User: The target is a flavin reductase like domain-containing protein from Rhodobacterales; the sequence may be one domain of it.
Target sequence: MAKRESETLVPSRLVDEYKTAMRHVASQVAVVTFPTEAGRNGITCTAICSASTEPPALVVSINRSTEACDAIAKAGVFVVNHLNEEQSEIARQFSSSGNAQQRFSVGFWSVGETGAPILGAATANFECRVEKVMEFGEHRMFVGTVVSVQIDDGSALLYRDGFFRRLVVE
Starting binder, a 64-residue minibinder: MTIEEIVAKLGKEVEEIKKIEDKAERKDAFQKAMNENIPALEKAGATPKEIHRYVKQGIKEAKQ

Co-folded model of the target and the binder:
Amino acid sequence: MAKRESETLVPSRLVDEYKTAMRHVASQVAVVTFPTEAGRNGITCTAICSASTEPPALVVSINRSTEACDAIAKAGVFVVNHLNEEQSEIARQFSSSGNAQQRFSVGFWSVGETGAPILGAATANFECRVEKVMEFGEHRMFVGTVVSVQIDDGSALLYRDGFFRRLVVE
Amino acid sequence: MTIEEIVAKLGKEVEEIKKIEDKAERKDAFQKAMNENIPALEKAGATPKEIHRYVKQGIKEAKQ
Repeated sequence: MAKRESETLVPSRLVDEYKTAMRHVASQVAVVTFPTEAGRNGITCTAICSASTEPPALVVSINRSTEACDAIAKAGVFVVNHLNEEQSEIARQFSSSGNAQQRFSVGFWSVGETGAPILGAATANFECRVEKVMEFGEHRMFVGTVVSVQIDDGSALLYRDGFFRRLVVE
Repeated sequence: MTIEEIVAKLGKEVEEIKKIEDKAERKDAFQKAMNENIPALEKAGATPKEIHRYVKQGIKEAKQ
């Protein structure tokens, strides 16, 4: 019997399996915001993790094909706005192909000390300066040193398997 | 307007917004009030952390 077709398709099959498995991971939804020459923009993102406490730093991973990727690199600053459970409409606006005016028409936005937009009532806001940049595969990873933090008591907005989710207190 | 005057104005607006029965209309009114007051606070010299606090308080009061 001929070898399994899967051996010649292993890279493609593994990619599909990886994508499927990653949908099972629950992550808090954030919007990464930044200034632009035209004003401001942002992008919905779940690919965020802490990188260091001394100095305070985090990593965001942005697809290189997005306008956000180049805009963050040019701006040298960004804010990570972690969404609360009441902010799913904001998550949708910043994951759609709409323009910046439409995106920022929802939510309560102020200007941070970096010049980047800060979302009011987010569970946490991290104002960052880009420290390092790394590319791997189709993504660019930005290491941002944190220069300002704000927090709120709200419960996190989660995303898993195509759906927004809430935390349940047991 | 001073920061104190803007905060007081927002507080009064939130009290009136809470009286709106229609949920969608109430949400729209609150959005408009914040869209006017946040830039006013910035122009009056409020810091980003102060503005964050005022937004948080306004949202909390509107939920009551």
All structures and binding outcomes discussed here are computed, and none has been measured. First step: how would I51V change the binder's engagement with the target?

Reply: It strengthens predicted engagement, by a large margin, so I51V is carried into the working design. Binder residue 51 sits on helix 3, where Ile51 lies against the target's Ser110. Val51 keeps that contact with one carbon fewer. Nearby, the binder's Pro48 gains a contact with the target's Glu113, while the binder's Val55 loses its contacts with Phe108 and Gly120. A slimmer side chain may simply fit better beside small Ser110, though the mixed contact changes don't account for so large a gain.

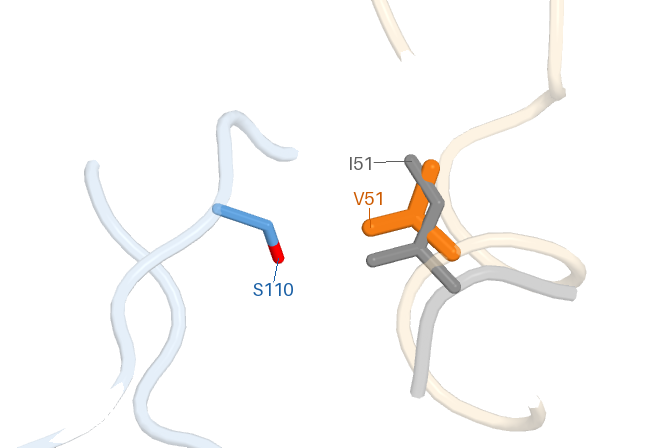
Close-up of I51V, with the old side chain in gray, the new one in orange and the target's Ser110 in blue. The close-ups each come from a single predicted structure, whose polar contacts are dashed; the discussion ignores those that don't recur across predictions.

User: Next, on that design, does D28A + K63L improve binding, or is it a liability?

Reply: It's a liability, and a large one by prediction; the working design stays as it was. Asp28, on helix 2, has no steady contact with the target before or after. Lys63, near the end of helix 3, forms a salt bridge with the target's Glu86, and Leu63 makes no steady contact at all. An uncharged side chain cannot pair with Glu86, so losing that bridge is a plausible cause. Still, the two substitutions came together, and the loss can't be pinned on either one.

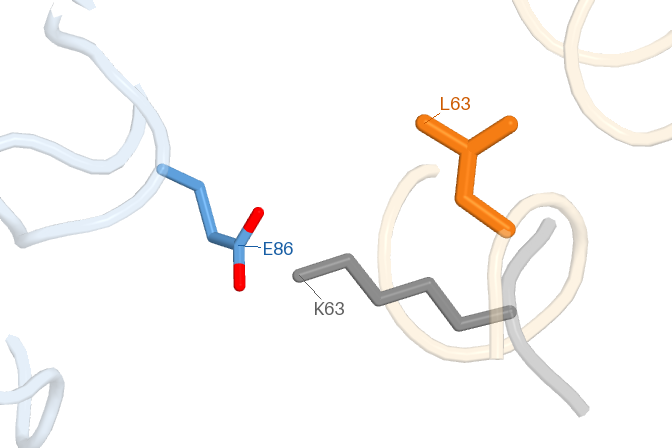
Close-up of K63L, with the target's Glu86.

User: Suppose I38L were present. Would this binder become a poorer binder of the target?

Reply: Yes, a much poorer one, according to the prediction, and I38L is dropped. Ile38 is on helix 2, in contact with the target's Phe108 and Ser110. With Leu38 the model no longer settles on a reliable placement for the binder, so there are no new contacts to read. Leu is as greasy as Ile and the same size but branches differently, which suggests that side-chain shape matters here, not just hydrophobicity.

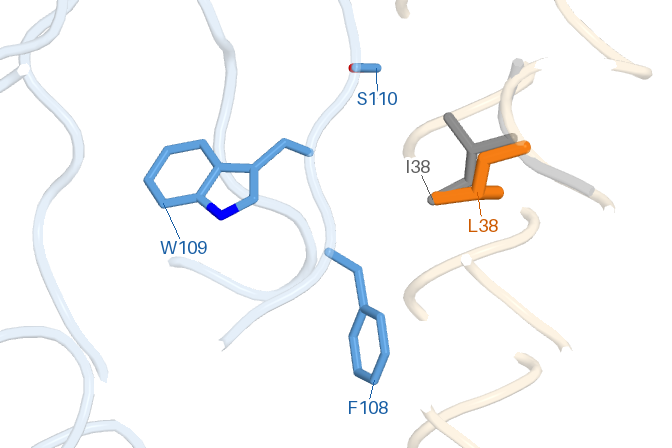
Close-up of I38L, with the target's Phe108, Trp109 and Ser110.

User: Does V55I + K63L leave binding unchanged?

Reply: No, predicted binding goes down, plainly though not drastically, so neither substitution is kept. Val55, on helix 3, has only a marginal contact with the target's Phe108 and Gly120. The larger Ile55 makes firmer contact with both. Meanwhile Leu63 again gives up the salt bridge to the target's Glu86. The added contact at 55 evidently doesn't rescue the pair. The lost charge pairing may be the cost, but this step doesn't separate the two changes.

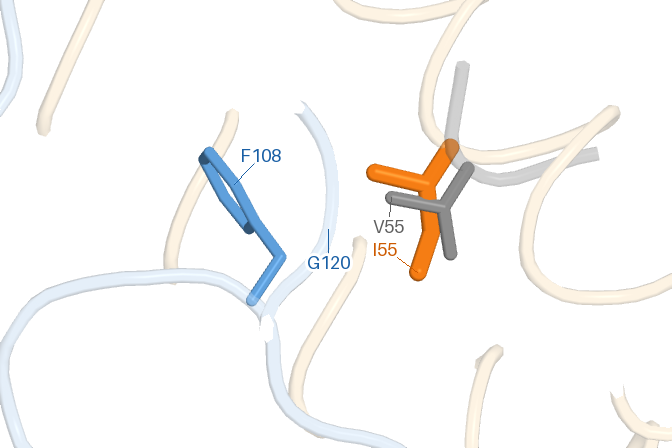
Close-up of V55I, with the target's Phe108 and Gly120.

User: Tell me if A24K compromises binding.

Reply: No, predicted binding is intact: the variant ranks about level with the working design, which stays as it was. Residue 24 is on helix 2, and neither Ala24 nor Lys24 has a steady contact with the target. A long, charged side chain replaces a tiny one without consequence, probably because nothing on the target is within its reach.

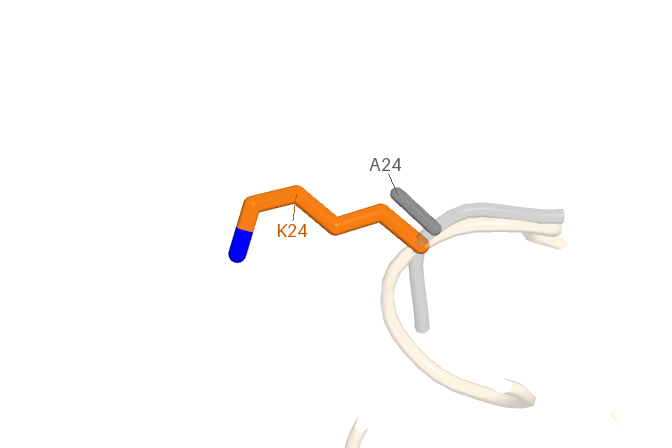
Close-up of A24K, with no target residue close enough to be drawn.

User: True or false: the E42K + V55L variant would outperform the working design in binding the target.

Reply: False, it would underperform by a wide margin, the prediction says, and both substitutions are discarded. Glu42, on helix 2, touches the target's Ser110 and Val111 and hydrogen-bonds to the backbone of Val111. Val55 has its slight contact with Phe108 and Gly120. The variant has no dependable modelled pose, so what Lys42 and Leu55 would touch is unknown. Reversing the charge at 42 is a reasonable suspect, but V55L came with it, and this step alone can't divide the blame.

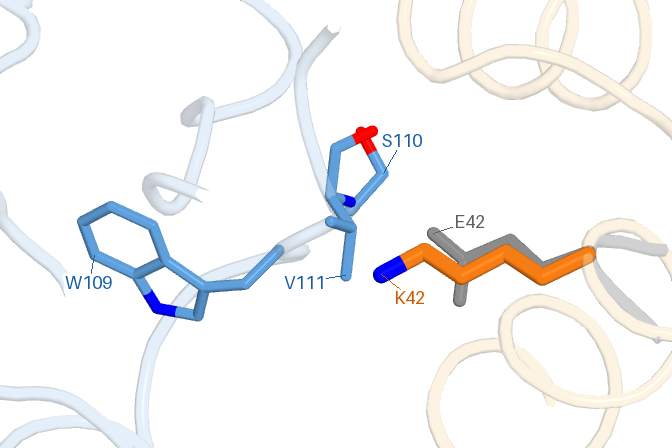
Close-up of E42K, the variant laid onto the earlier design's pose, with the target's Trp109, Ser110 and Val111.

User: How would F30H + E42A change the binder's engagement with the target?

Reply: It weakens predicted engagement severely, and the working design is unchanged. Both residues are on helix 2. Phe30 rests against the target's Phe108, an aromatic, greasy pairing, and Glu42 has its contacts with Ser110 and Val111. His30 is more polar than Phe, and Ala42 has no side-chain group that could hydrogen-bond to the Val111 backbone. Either loss could matter. The binder isn't placed reliably afterwards, and the two effects remain tangled.

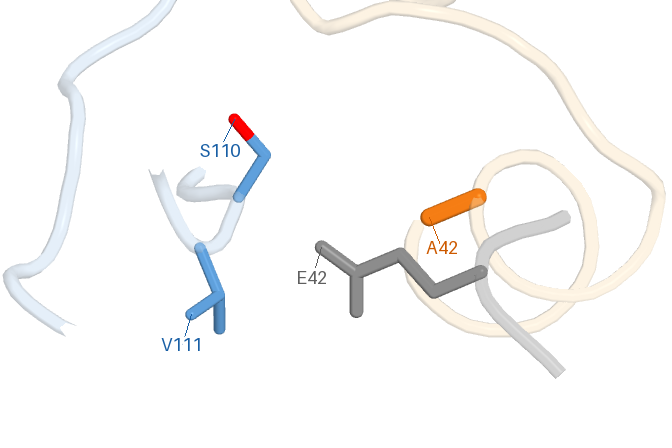
Close-up of E42A, with the target's Ser110 and Val111.

User: Does I38A + K60A improve binding, or is it a liability?

Reply: It's a liability, again a large one in the predictions, and neither substitution is carried forward. Ile38 contacts the target's Phe108 and Ser110, while Lys60, on helix 3, has no steady target contact. No trustworthy pose emerges for the variant. Ala38 is much smaller than Ile, so a lost hydrophobic contact is the likelier explanation, though K60A was present too.

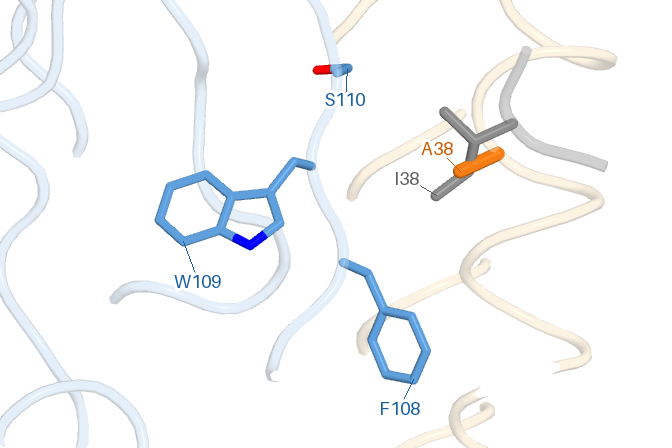
Close-up of I38A, with the target's Phe108, Trp109 and Ser110.

User: Suppose K60R were present. Would this binder become a poorer binder of the target?

Reply: No, it would be about as good as before, by prediction, so the working design stands. Neither Lys60 nor Arg60 holds a steady contact with the target. The substitution also keeps the positive charge, so little changes in either chemistry or contact.

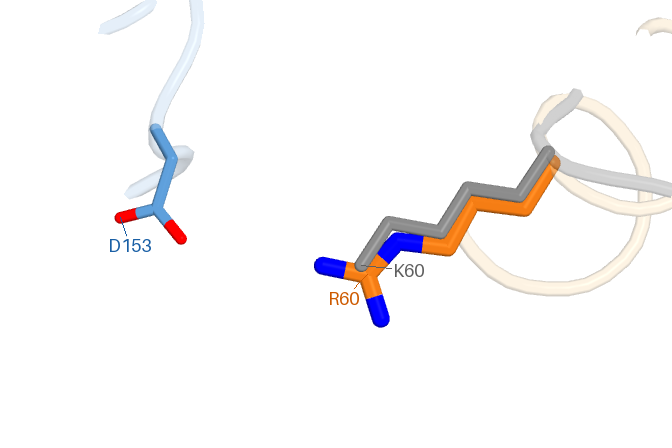
Close-up of K60R, with the target's Asp153.

User: Does H52R leave binding unchanged?

Reply: Yes, unchanged as far as the prediction can tell, and His52 stays in the working design. His52, on helix 3, lies against the target's Gln150. Arg52 keeps that contact and adds more: a hydrogen bond to Gln150, a salt bridge with Glu127 and a contact with Ile118. Elsewhere, the binder's Val51 loses its touch on Ser110. The longer, charged side chain reaches further, yet the extra contacts bring no predicted gain, and the contacts don't settle why.

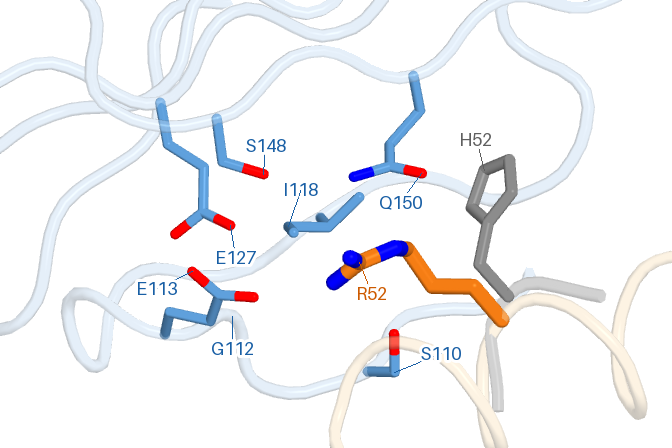
Close-up of H52R, with the target's Ser110, Gly112, Glu113, Ile118, Glu127, Ser148 and Gln150.

User: Tell me if Q31N compromises binding.

Reply: It doesn't; it strengthens predicted binding, a plain gain, and Q31N joins I51V in the working design. Gln31, on helix 2, hydrogen-bonds to the backbone of the target's Gly107 and touches Phe108. The shorter Asn31 only touches Gly107. Its neighbors, however, pick up contacts: the binder's Lys27 hydrogen-bonds to the backbone of Glu86, and Asn35 hydrogen-bonds to the backbone of Gly107 and meets Phe108. Against that, Val51 loses Ser110, Ile59 loses Phe108, and Lys63 loses its salt bridge with Glu86. Perhaps the smaller side chain lets helix 2 sit better against this loop.

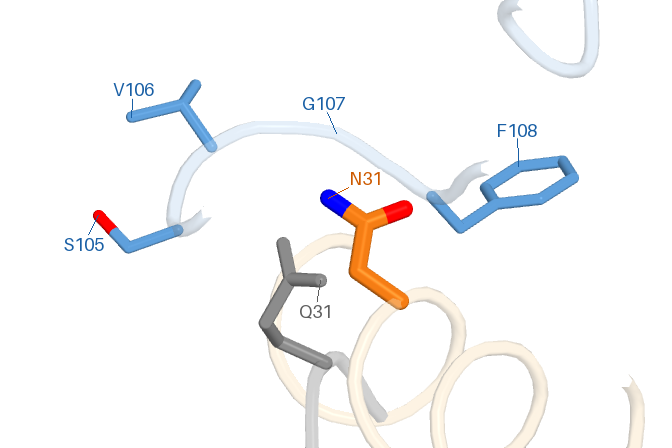
Close-up of Q31N, with the target's Ser105, Val106, Gly107 and Phe108.

User: True or false: the E13D + P39A variant would outperform the working design in binding the target.

Reply: True, it is predicted to outperform it, by a plain margin, and both substitutions are carried forward. Residue 13 is on helix 1 and residue 39 on helix 2, and neither has a steady target contact before or after. The one recorded change is elsewhere: the binder's Ile59 regains contact with the target's Phe108. Pro tends to disturb helices and Ala suits them, so a steadier helix 2 is possible, but the contacts don't show it, and the pair can't be separated.

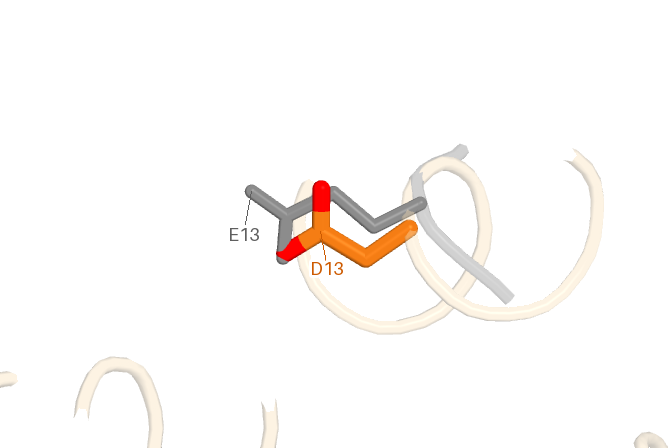
Close-up of E13D, with no target residue close enough to be drawn.

User: How would E42K, on its own, change the binder's engagement with the target?

Reply: It weakens predicted engagement by a large margin, so Glu42 stays. This time nothing else changes, so the loss belongs to this substitution. Glu42 still contacts the target's Ser110 and Val111 and hydrogen-bonds to the Val111 backbone; with Lys42, the model finds no reliable pose. A positively charged side chain in place of a negative one appears not to be tolerated at this spot.

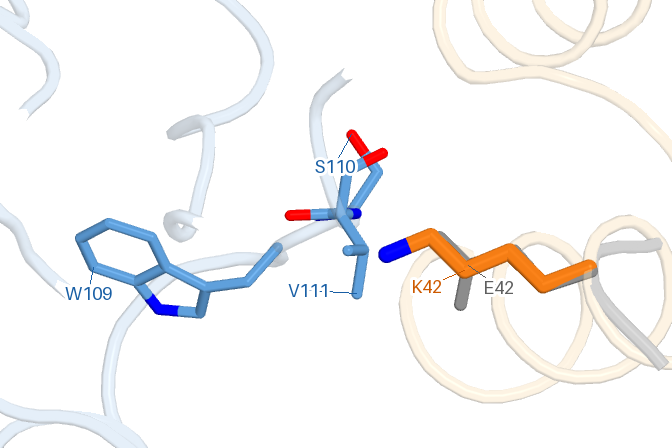
Close-up of E42K, the variant laid onto the earlier design's pose, with the target's Trp109, Ser110 and Val111.

User: Does E42Q improve binding, or is it a liability?

Reply: Neither; it's neutral in the predictions, and the working design keeps Glu42. Gln42 reproduces every contact: Ser110, Val111 and the hydrogen bond to the Val111 backbone. Gln is close to Glu in size and still polar, but uncharged. So the negative charge itself seems dispensable, while the contacts that Glu and Gln share may be what counts.

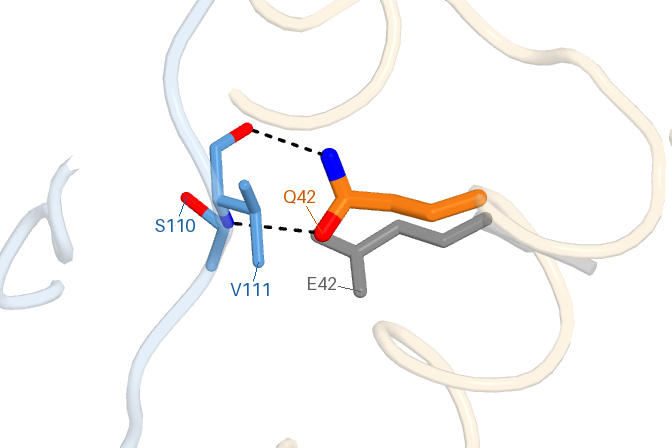
Close-up of E42Q, with the target's Ser110 and Val111.

User: Suppose E42K + K56R were present. Would this binder become a poorer binder of the target?

Reply: Yes, a much poorer one by prediction, and neither substitution is kept. Lys56, on helix 3, hydrogen-bonds to the backbone of the target's Ile151 in the working design. Arg56 would keep the positive charge, but the variant has no dependable pose to show what it touches. E42K alone already brings a large loss, which is enough to explain this one; the effect of K56R stays unknown.

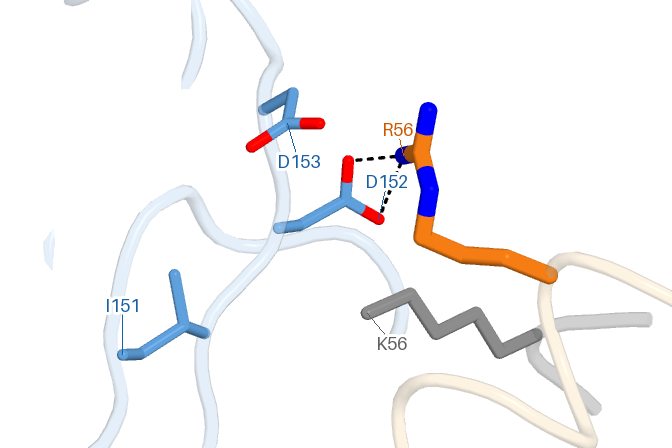
Close-up of K56R, with the target's Ile151, Asp152 and Asp153.

User: Does I59V leave binding unchanged?

Reply: Yes, unchanged by prediction, and Ile59 remains. On helix 3, Ile59 touches the target's Phe108 and Ala121. The smaller Val59 keeps Phe108 but gives up Ala121, while the binder's Lys56 gains a contact with Asp152. Val is still hydrophobic, and holding on to Phe108 may be enough.

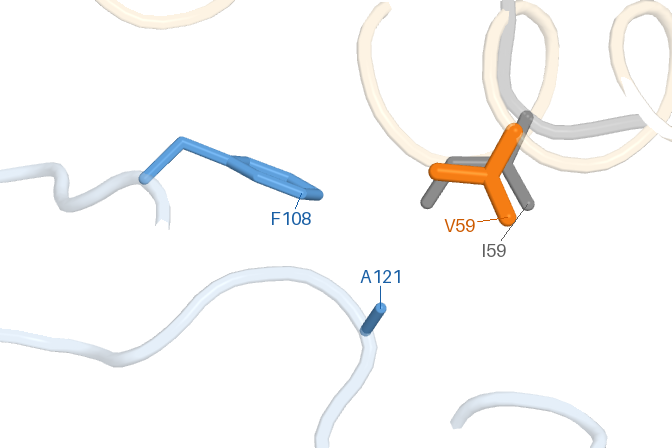
Close-up of I59V, with the target's Phe108 and Ala121.

User: Which design ranks best overall, then?

Reply: The working design carrying I51V, Q31N, E13D and P39A, which is predicted to be far better than the start.
Final binder: MTIEEIVAKLGKDVEEIKKIEDKAERKDAFNKAMNENIAALEKAGATPKEVHRYVKQGIKEAKQ

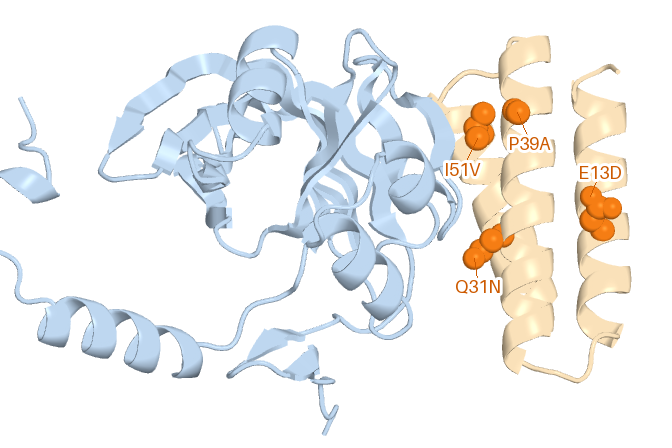
The whole final complex, with the target in pale blue, the binder in pale orange and the side chains that differ from the start as orange spheres.

User: What does this target want from a binder?

Reply: The predictions favor a hydrophobic face on helix 2 set against the target's Phe108 and Ser110. Ile38 is its most clearly tested member: Leu alone is costly, and Ala fares badly too, though alongside K60A. Phe30 and Met34 also meet Phe108. An aromatic at 30 looks sensible, but F30H was tried only together with E42A.

At 42, choose a polar side chain that can hydrogen-bond to the Val111 backbone. Glu and Gln do equally well, and Lys should be avoided. Along the Glu86 to Trp109 stretch, Asn31 is favored over Gln31, while Lys27 and Asn35 supply hydrogen bonds to the target's backbone.

Helix 3 favors compact hydrophobic residues: Val over Ile at 51, and either Ile or Val at 59. Larger residues at 55 appeared only in losing pairs, so Val55 is the cautious choice. Position 52 accepts His or Arg. Keeping Lys63 is prudent, since both K63L pairs lost ground, yet its salt bridge with Glu86 was also lost in a step that improved the design.

Away from the contacts, A24K and K60R change nothing, while E13D + P39A helps for reasons the contacts don't reveal. Above all, more contacts don't guarantee a better prediction, as H52R shows.